Designing an antibody Fv against QnrB4

The binder covers a surface of strands and loops on the pentapeptide repeat domain of Escherichia coli QnrB4, where acidic, basic and hydrophobic side chains are exposed. All structures and binding effects described here are computed, not measured.

Target: TFFNCDFSGADLSGTEFIGCQFYDRESQKGCNFSRANLKDAIFKSCDLSMADFRNINALGIEIRHCRAQGSDFRGASFMN

Starting design: VH: EVTLKESGPALVKPTQTLTLTCTFSGFSLSTHPLGVGWIRQPPGKALEWLANIYYDDDKDYNPSLKNRLTISKDTSKNQVVLTMTNMDPVDTATYYCARIYGIRMDVWGQGTMVTVSS VL: DIQMTQSPSSLSASVGDRVTITCLASEDVVIFLAWYQQKPGKAPKLLIYAASTLQSGVPSRFSGSGSGTDYTLTISSLQPEDFATYYCQQYLGSSWTFGGGTKVEIK

The predicted pose of the binder on its target:
């Protein structure tokens, strides 16, 4: 469980997140991934609701079986 | 160059099982972030998604058809196989396979027409 | 299941016109929406994914916009080769669905 986590600017390339809770229902806040390197990262069965994905490197990212409502992907790059 | 090609019978009788093979080249279905999906299109109608299989053997099926569909892969042969049971004339369609790369279906096969008729 | 309502179902336009096609999702699909072009007798071709990301090799006259439930494909200056049917498709959950298609006819 990752409540109110700040991963902004982090190098998370190739990281697998399986079954992770990134959304805090009490505060109604998602985690901050802005500007992170998420190249080839995998999110499976995660709650990514309200997460900040602005300006991420998303080349090769996989997002499967996730909740993601309210997430912000402005500026995300999905190709070279 | 990535290519995919569908093969299988052009004619199937009602109640029979349809088996379709997607043979591909230019990539291996063994590594992140690759998958293969199946989509069909009845003549003159919209596209309908059927099933996906990924490099890690994760699978998803169209819930309205899930009791009739089975998807599998043979990575050594660069093939994905779709089986659909209890065929009916309404299942007459062009069947496509397509490569999934991460969050997109970027390359499609040419399609194969399957007619279900007595 | 997330239903995709695409409009209009068909349109006619002249070369050089700006064409707009809309797609409405029954639930929030965030940005997980793609647009495809299909010419008669051919397989669909991916134009746009992640709502606004242009697929490699697709002309810059195609653009996508939207988030949440409302999405738009725009062709800024219609060319004769753009005669086709266009489909939107959501891929957020484990069940993928297509819109009903928009047939674009060139006058």
């Amino acid at each position: 469980t990752f409540f109110n986590c700040d991963f902004s600017g982090a190098d998370l390339s190739g990281t697998e997140f399986i079954g992770c809770q990134f959304y805090d229902r009490e505060s109604q806040k998602g985690c901050n991934f802005s500007r992170a390197n998420l190249k080839d990262a995998i999110f499976k069965s995660c709650d990514l609701s309200m997460a900040d994905f602005r300006n991420i490197n998303a080349l090769g990212i996989e997002i499967r079986h996730c909740r993601a409502q309210g997430s912000d992907f402005r500026g995300a790059s999905f190709m070279n | 160059e990535v290519t995919l090609k569908e093969s299988g019978p052009a004619l199937v009788k009602p109640t029979q099982t349809l088996t379709l093979t997607c043979t591909f080249s230019g990539f291996s279905l063994s590594t992140h972030p690759l998958g293969v999906g199946w989509i069909r299109q009845p003549p003159g109608k919209a596209l309908e998604w059927l099933a996906n299989i990924y490099y890690d053997d994760d699978k998803d099926y169209n819930p309205s058809l899930k009791n009739r569909l089975t998807i599998s892969k043979d990575t050594s042969k660069n093939q994905v196989v779709l089986t659909m049971t209890n065929m009916d004339p309404v299942d007459t369609a062009t069947y496509y396979c397509a490569r999934i790369y991460g969050i997109r279906m970027d390359v499609w096969g040419q399609g194969t027409m399957v007619t279900v008729s007595s | 299941d997330i239903q995709m309502t695409q409009s209009p179902s068909s349109l006619s336009a002249s070369v050089g016109d700006r064409v707009t096609i809309t797609c409405l999702a029954s639930e929030d699909v965030v940005i997980f929406l793609a647009w495809y072009q299909q010419k008669p007798g051919k397989a669909p071709k991916l134009l746009i994914y992640a709502a606004s990301t242009l697929q490699s090799g697709v002309p810059s006259r195609f653009s996508g916009s939207g988030s949440g439930t409302d999405y738009t494909l725009t062709i800024s200056s219609l060319q004769p080769e753009d005669f086709a049917t266009y489909y939107c498709q959501q891929y957020l959950g484990s069940s993928w669905t297509f819109g009903g298609g928009t047939k674009v006819e060139i006058k």

Binder residues are marked VH or VL, and unmarked residues are the target's. Numbering is sequential along each chain.

1. This variant has glutamate in place of VH Asp58, which forms a salt bridge with Arg64, and serine in place of VH Gly102, which grazes Ile61 and Glu62. Which binds more tightly, the variant or the starting design? Prediction: The variant, slightly, so both replacements carry forward. VH Glu58 keeps the bridge and hydrogen-bonds to His65, while VH Ser102 meets Gly60 and bonds to the Ile61 backbone. Either gain could be responsible.

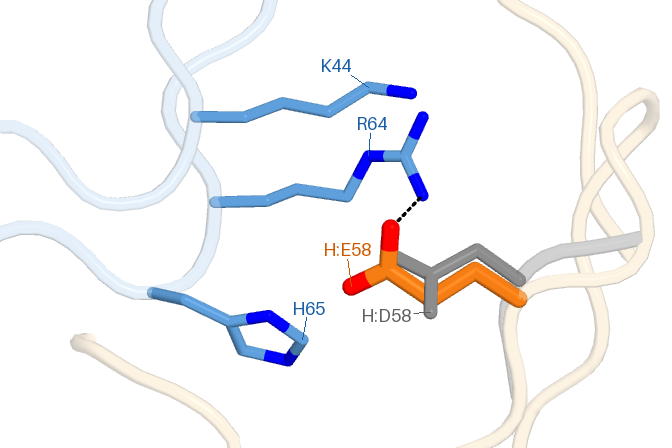
Glutamate in place of VH Asp58 near Lys44, Arg64 and His65, with the old side chain gray, the new orange and target residues blue. These views use one predicted model apiece and draw its polar contacts as dashes; the description keeps to bonds found in a majority of the models.

2. Does tyrosine in place of VL Leu92, which only brushes Cys66, Ala68 and Gln69, help or harm binding? Prediction: It helps, and is kept. The tyrosine lies against Ala68 and Gln69, hydrogen-bonding to Gln69 and the Ala68 backbone. A larger side chain with a polar tip probably suits this loop.

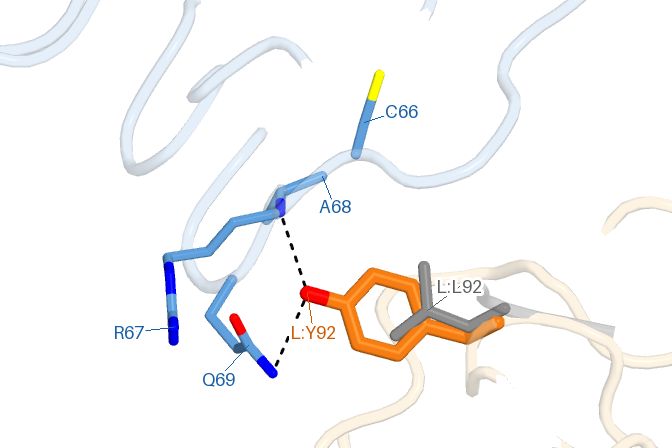
Tyrosine in place of VL Leu92, near Ala68 and Gln69.

3. Suppose histidine stands in place of VH Pro33, which touches Glu62, and phenylalanine in place of VH Tyr54, which rests on Arg64. Is the binder poorer? Prediction: No, about as good, and neither is adopted. VH His33 bonds to Glu62 and the Asp40 backbone and touches Ile42, but VH His32 loses contacts with Asp40 and Ile42. Gains and losses may cancel.

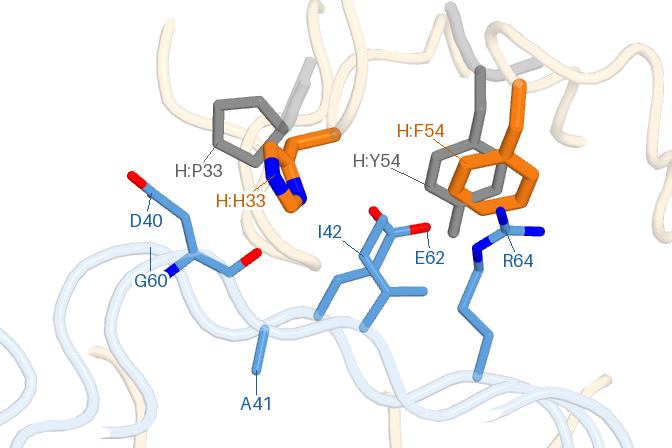
Histidine in place of VH Pro33 and phenylalanine in place of VH Tyr54, near Asp40, Glu62 and Arg64.

4. VH His32 hydrogen-bonds to Asp40, Glu62 and the Gly60 backbone. With arginine in its place, and phenylalanine in place of VH Tyr54 against Arg64, which binds more tightly, the variant or the best design so far? Prediction: The best design so far. VH Arg32 forms a salt bridge with Glu16, and VH Phe54 still meets Arg64. The new bridge apparently cannot repay the histidine's lost bonds.

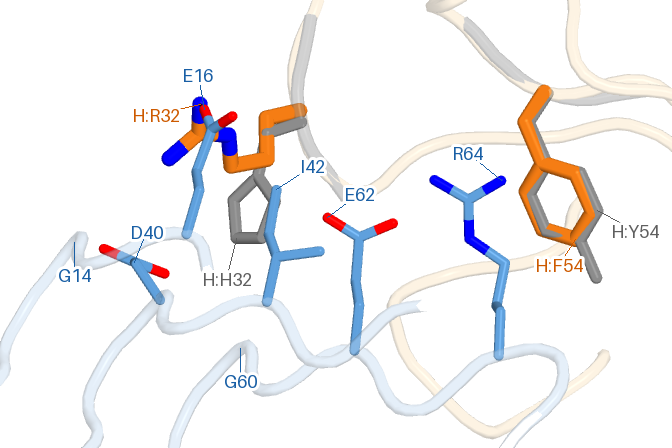
Arginine in place of VH His32 and phenylalanine in place of VH Tyr54, near Glu16, Asp40, Glu62 and Arg64.

5. Take arginine in place of VH His32 and histidine in place of VH Pro33, where both old residues contact Glu62. Does the pair help or harm? Prediction: It helps slightly, and both carry forward. VH Arg32 pairs with Glu16 while VH His33 engages Asp40, Ile42 and Glu62. The new histidine seems to cover the site the old one vacates, making the salt bridge a net gain.

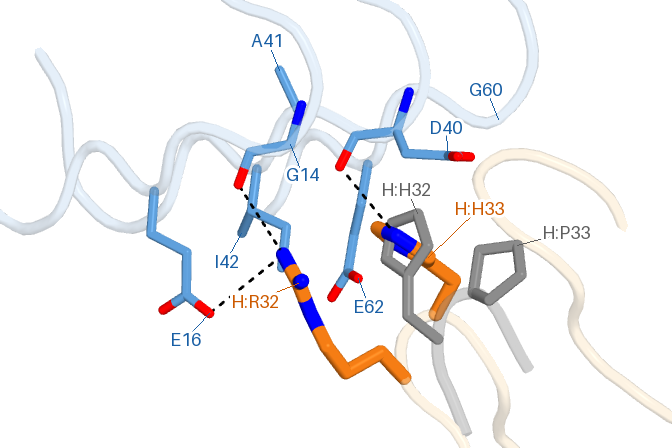
Arginine in place of VH His32 and histidine in place of VH Pro33, near Glu16, Asp40 and Glu62.

6. VH Tyr55 hydrogen-bonds to Glu62, and VL Tyr49 to the Phe78 backbone. Does tryptophan in place of each make a poorer binder? Prediction: Yes, so the tyrosines stay. VH Trp55 bonds to Glu62 and touches Ile42; VL Trp49 meets Phe78 and Met79 but lacks the backbone bond. That loss or the extra bulk at either site may be the cost.

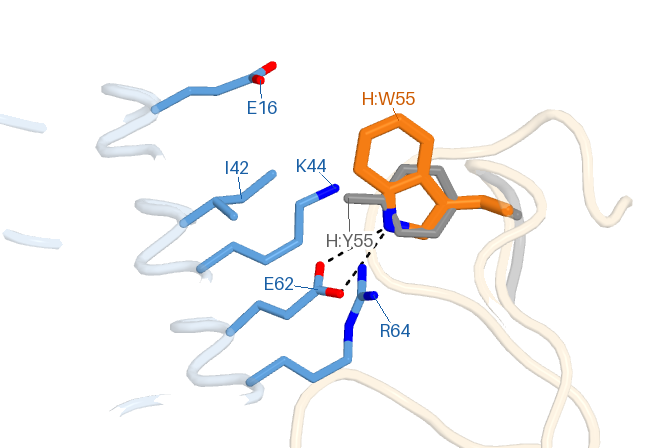
Tryptophan in place of VH Tyr55, near Ile42 and Glu62.

7. Leucine returns in place of VL Tyr92, which bonds to Ala68 and Gln69. Does this variant or the best design so far bind more tightly? Prediction: The best design so far, slightly. Leucine hardly reaches the loop, which supports the idea that the tyrosine's contacts matter.

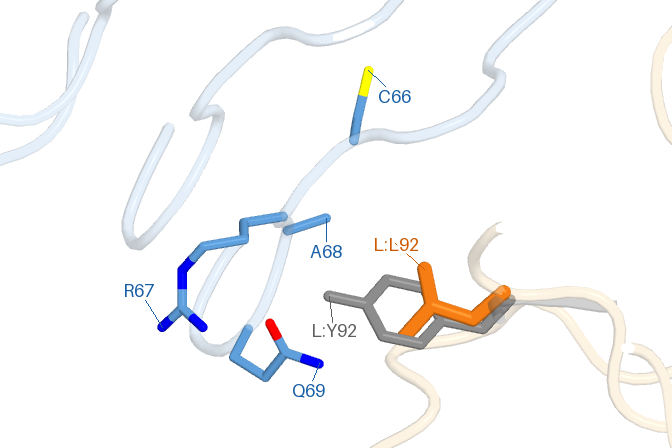
Leucine in place of VL Tyr92, near Ala68 and Gln69.

8. Is binding helped or harmed by aspartate in place of VH His33, which engages Asp40, Ile42 and Glu62? Prediction: Harmed, so histidine stays. Aspartate brings a negative charge close to Asp40 and Glu62, and repulsion likely outweighs the bond its backbone makes to Glu62.

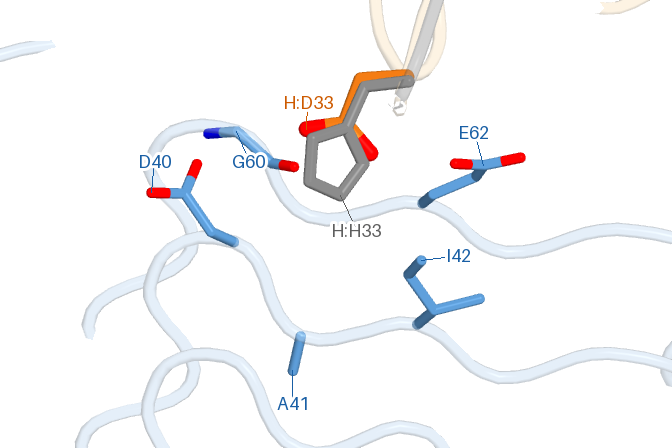
Aspartate in place of VH His33, near Asp40 and Glu62.

9. Suppose methionine sits in place of VH Tyr101, which skims Gly60, and leucine in place of VL Phe32, which presses against Ile63 and Phe73. Is binding weaker? Prediction: Yes, slightly, and neither is kept. The methionine finds no lasting contact, while the leucine loses Phe73 and scarcely reaches Ile63. Reduced hydrophobic packing is a plausible cause.

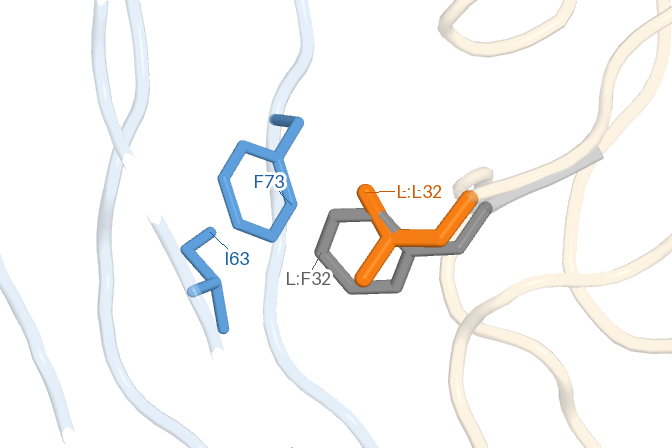
Leucine in place of VL Phe32, near Ile63 and Phe73.

10. This variant has asparagine in place of VH His33, bonded to Asp40 and Glu62, and phenylalanine in place of VL Tyr92, bonded to Ala68 and Gln69. Which holds the target more tightly, this or the best design so far? Prediction: The best design so far. VH Asn33 bonds to Asp40 and the Gly60 backbone but gives up Ile42 and Glu62. VL Phe92 keeps the packing without the hydrogen bonds. Either loss could matter.

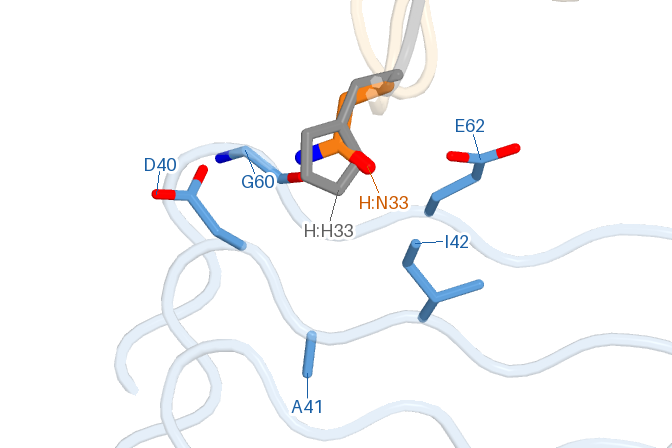
Asparagine in place of VH His33, near Asp40, Gly60 and Glu62.

11. VH Asp56 forms salt bridges with Lys44 and Arg64, and VH Asp60 hydrogen-bonds to His65. Does glutamine in place of each help or harm? Prediction: It harms, and the aspartates stay. VH Gln56 makes only a hydrogen bond to Arg64, and VH Gln60 has no stable partner. This basic patch probably prefers negative charge.

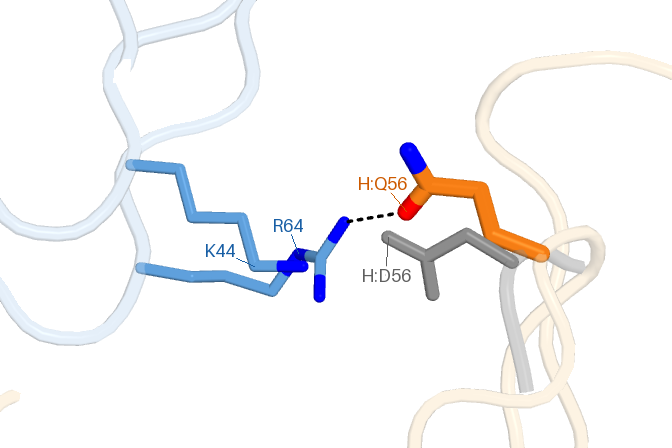
Glutamine in place of VH Asp56, near Lys44 and Arg64.

12. Consider glutamine in place of VH Tyr54, which rests on Arg64, and threonine in place of VL Tyr92, which holds Ala68 and Gln69. Does binding suffer? Prediction: Yes, and both are dropped. VH Gln54 still meets Arg64, but VL Thr92 only grazes Gln69. Threonine looks too short, though losing the VH ring may also contribute.

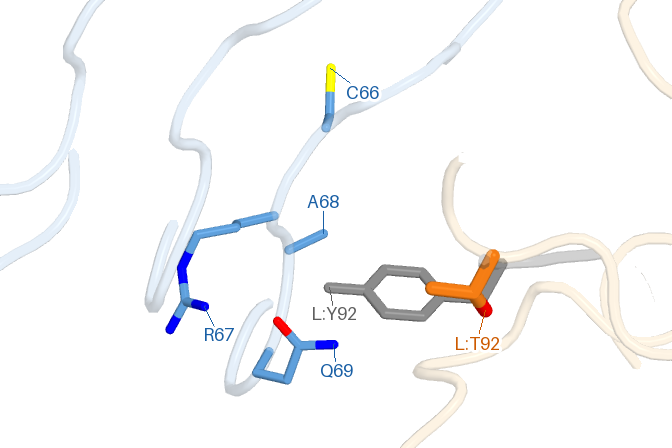
Threonine in place of VL Tyr92, near Ala68 and Gln69.

13. Here tryptophan is in place of VL Val30, which touches Ala68 and Phe73, and phenylalanine in place of VL Leu54, which brushes Met79. Which binds more tightly, the variant or the best design so far? Prediction: The best design so far, by a wide margin. VL Trp30 bonds to the Ala68 backbone and spreads along Ala68 to Ser71, leaving Phe73; VL Phe54 remains marginal. The tryptophan may be too bulky for valine's niche, though its effect is not isolated.

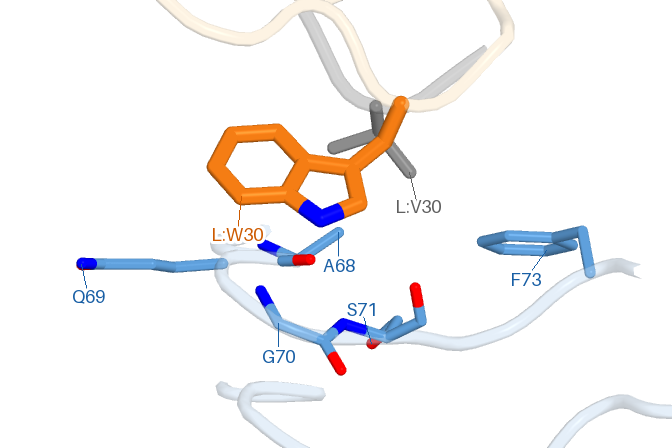
Tryptophan in place of VL Val30, near Ala68, Ser71 and Phe73.

14. Take phenylalanine in place of VH Tyr54, against Arg64, and isoleucine in place of VL Tyr91, which has no consistent target contact. Do they help or harm? Prediction: They help slightly, and both carry forward. VH Phe54 still rests on Arg64, and VL Ile91 gains no partner, so the contacts do not explain the improvement.

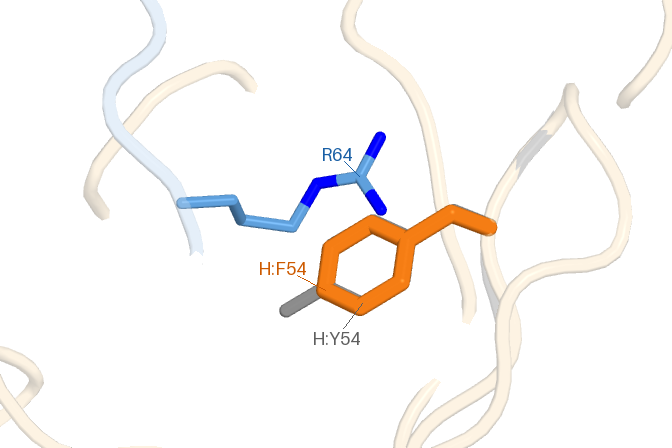
Phenylalanine in place of VH Tyr54, near Arg64.

15. Suppose aspartate returns in place of VH Glu58, which engages Arg64 and His65, with isoleucine in place of VL Val30, which touches Ala68 and Phe73. Is the binder poorer? Prediction: No, about as good, and the best design so far stands. Both new side chains keep the same partners, which probably explains the tie.

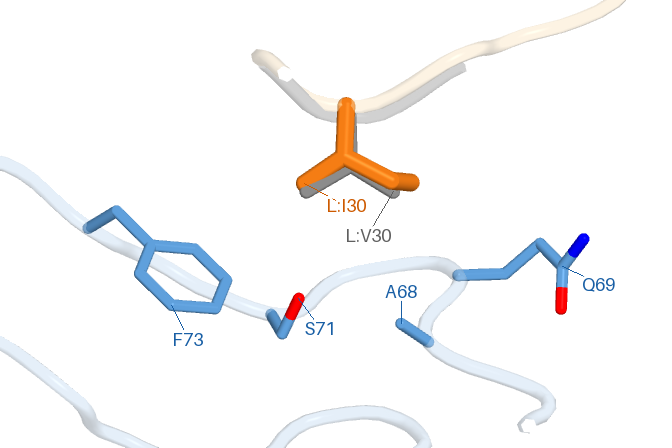
Isoleucine in place of VL Val30, near Ala68 and Phe73.

The best design overall is variant 14, carrying VH Arg32, His33, Phe54, Glu58 and Ser102 with VL Ile91 and Tyr92. It is predicted to bind far better than the start, and its interface is modelled with confidence.

Final design: VH: EVTLKESGPALVKPTQTLTLTCTFSGFSLSTRHLGVGWIRQPPGKALEWLANIFYDDEKDYNPSLKNRLTISKDTSKNQVVLTMTNMDPVDTATYYCARIYSIRMDVWGQGTMVTVSS VL: DIQMTQSPSSLSASVGDRVTITCLASEDVVIFLAWYQQKPGKAPKLLIYAASTLQSGVPSRFSGSGSGTDYTLTISSLQPEDFATYYCQQIYGSSWTFGGGTKVEIK

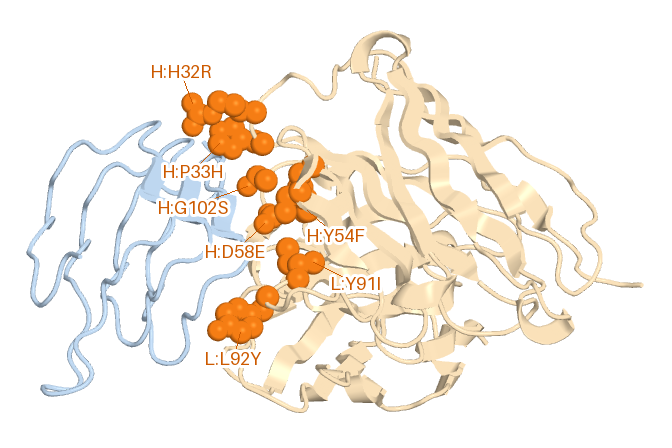
The final complex, with the target pale blue, the binder pale orange and side chains that differ from the start as orange spheres.

In VH, the predictions favor matching the target's charges. Arginine at VH 32 suits Glu16 when histidine at VH 33 covers Asp40 and Glu62. Acidic residues at VH 56, 58 and 60 suit Lys44, Arg64 and His65. An aromatic ring at VH 54 rests on Arg64, VH Tyr55 bonds to Glu62, and VH Ser102 reaches the Ile61 backbone.

In VL, they favor tyrosine at position 92 for Ala68 and Gln69, with valine or isoleucine at VL 30 and phenylalanine at VL 32 against Phe73. VL Ile31, VL Tyr49 and VH Ile103 gather around Phe78.

The predictions argue against aspartate at VH 33 and leucine at VL 92. Judging from paired replacements, they also disfavor neutralizing VH Asp56 and VH Asp60, putting tryptophan at VH 55 and VL 49, and above all combining tryptophan at VL 30 with phenylalanine at VL 54.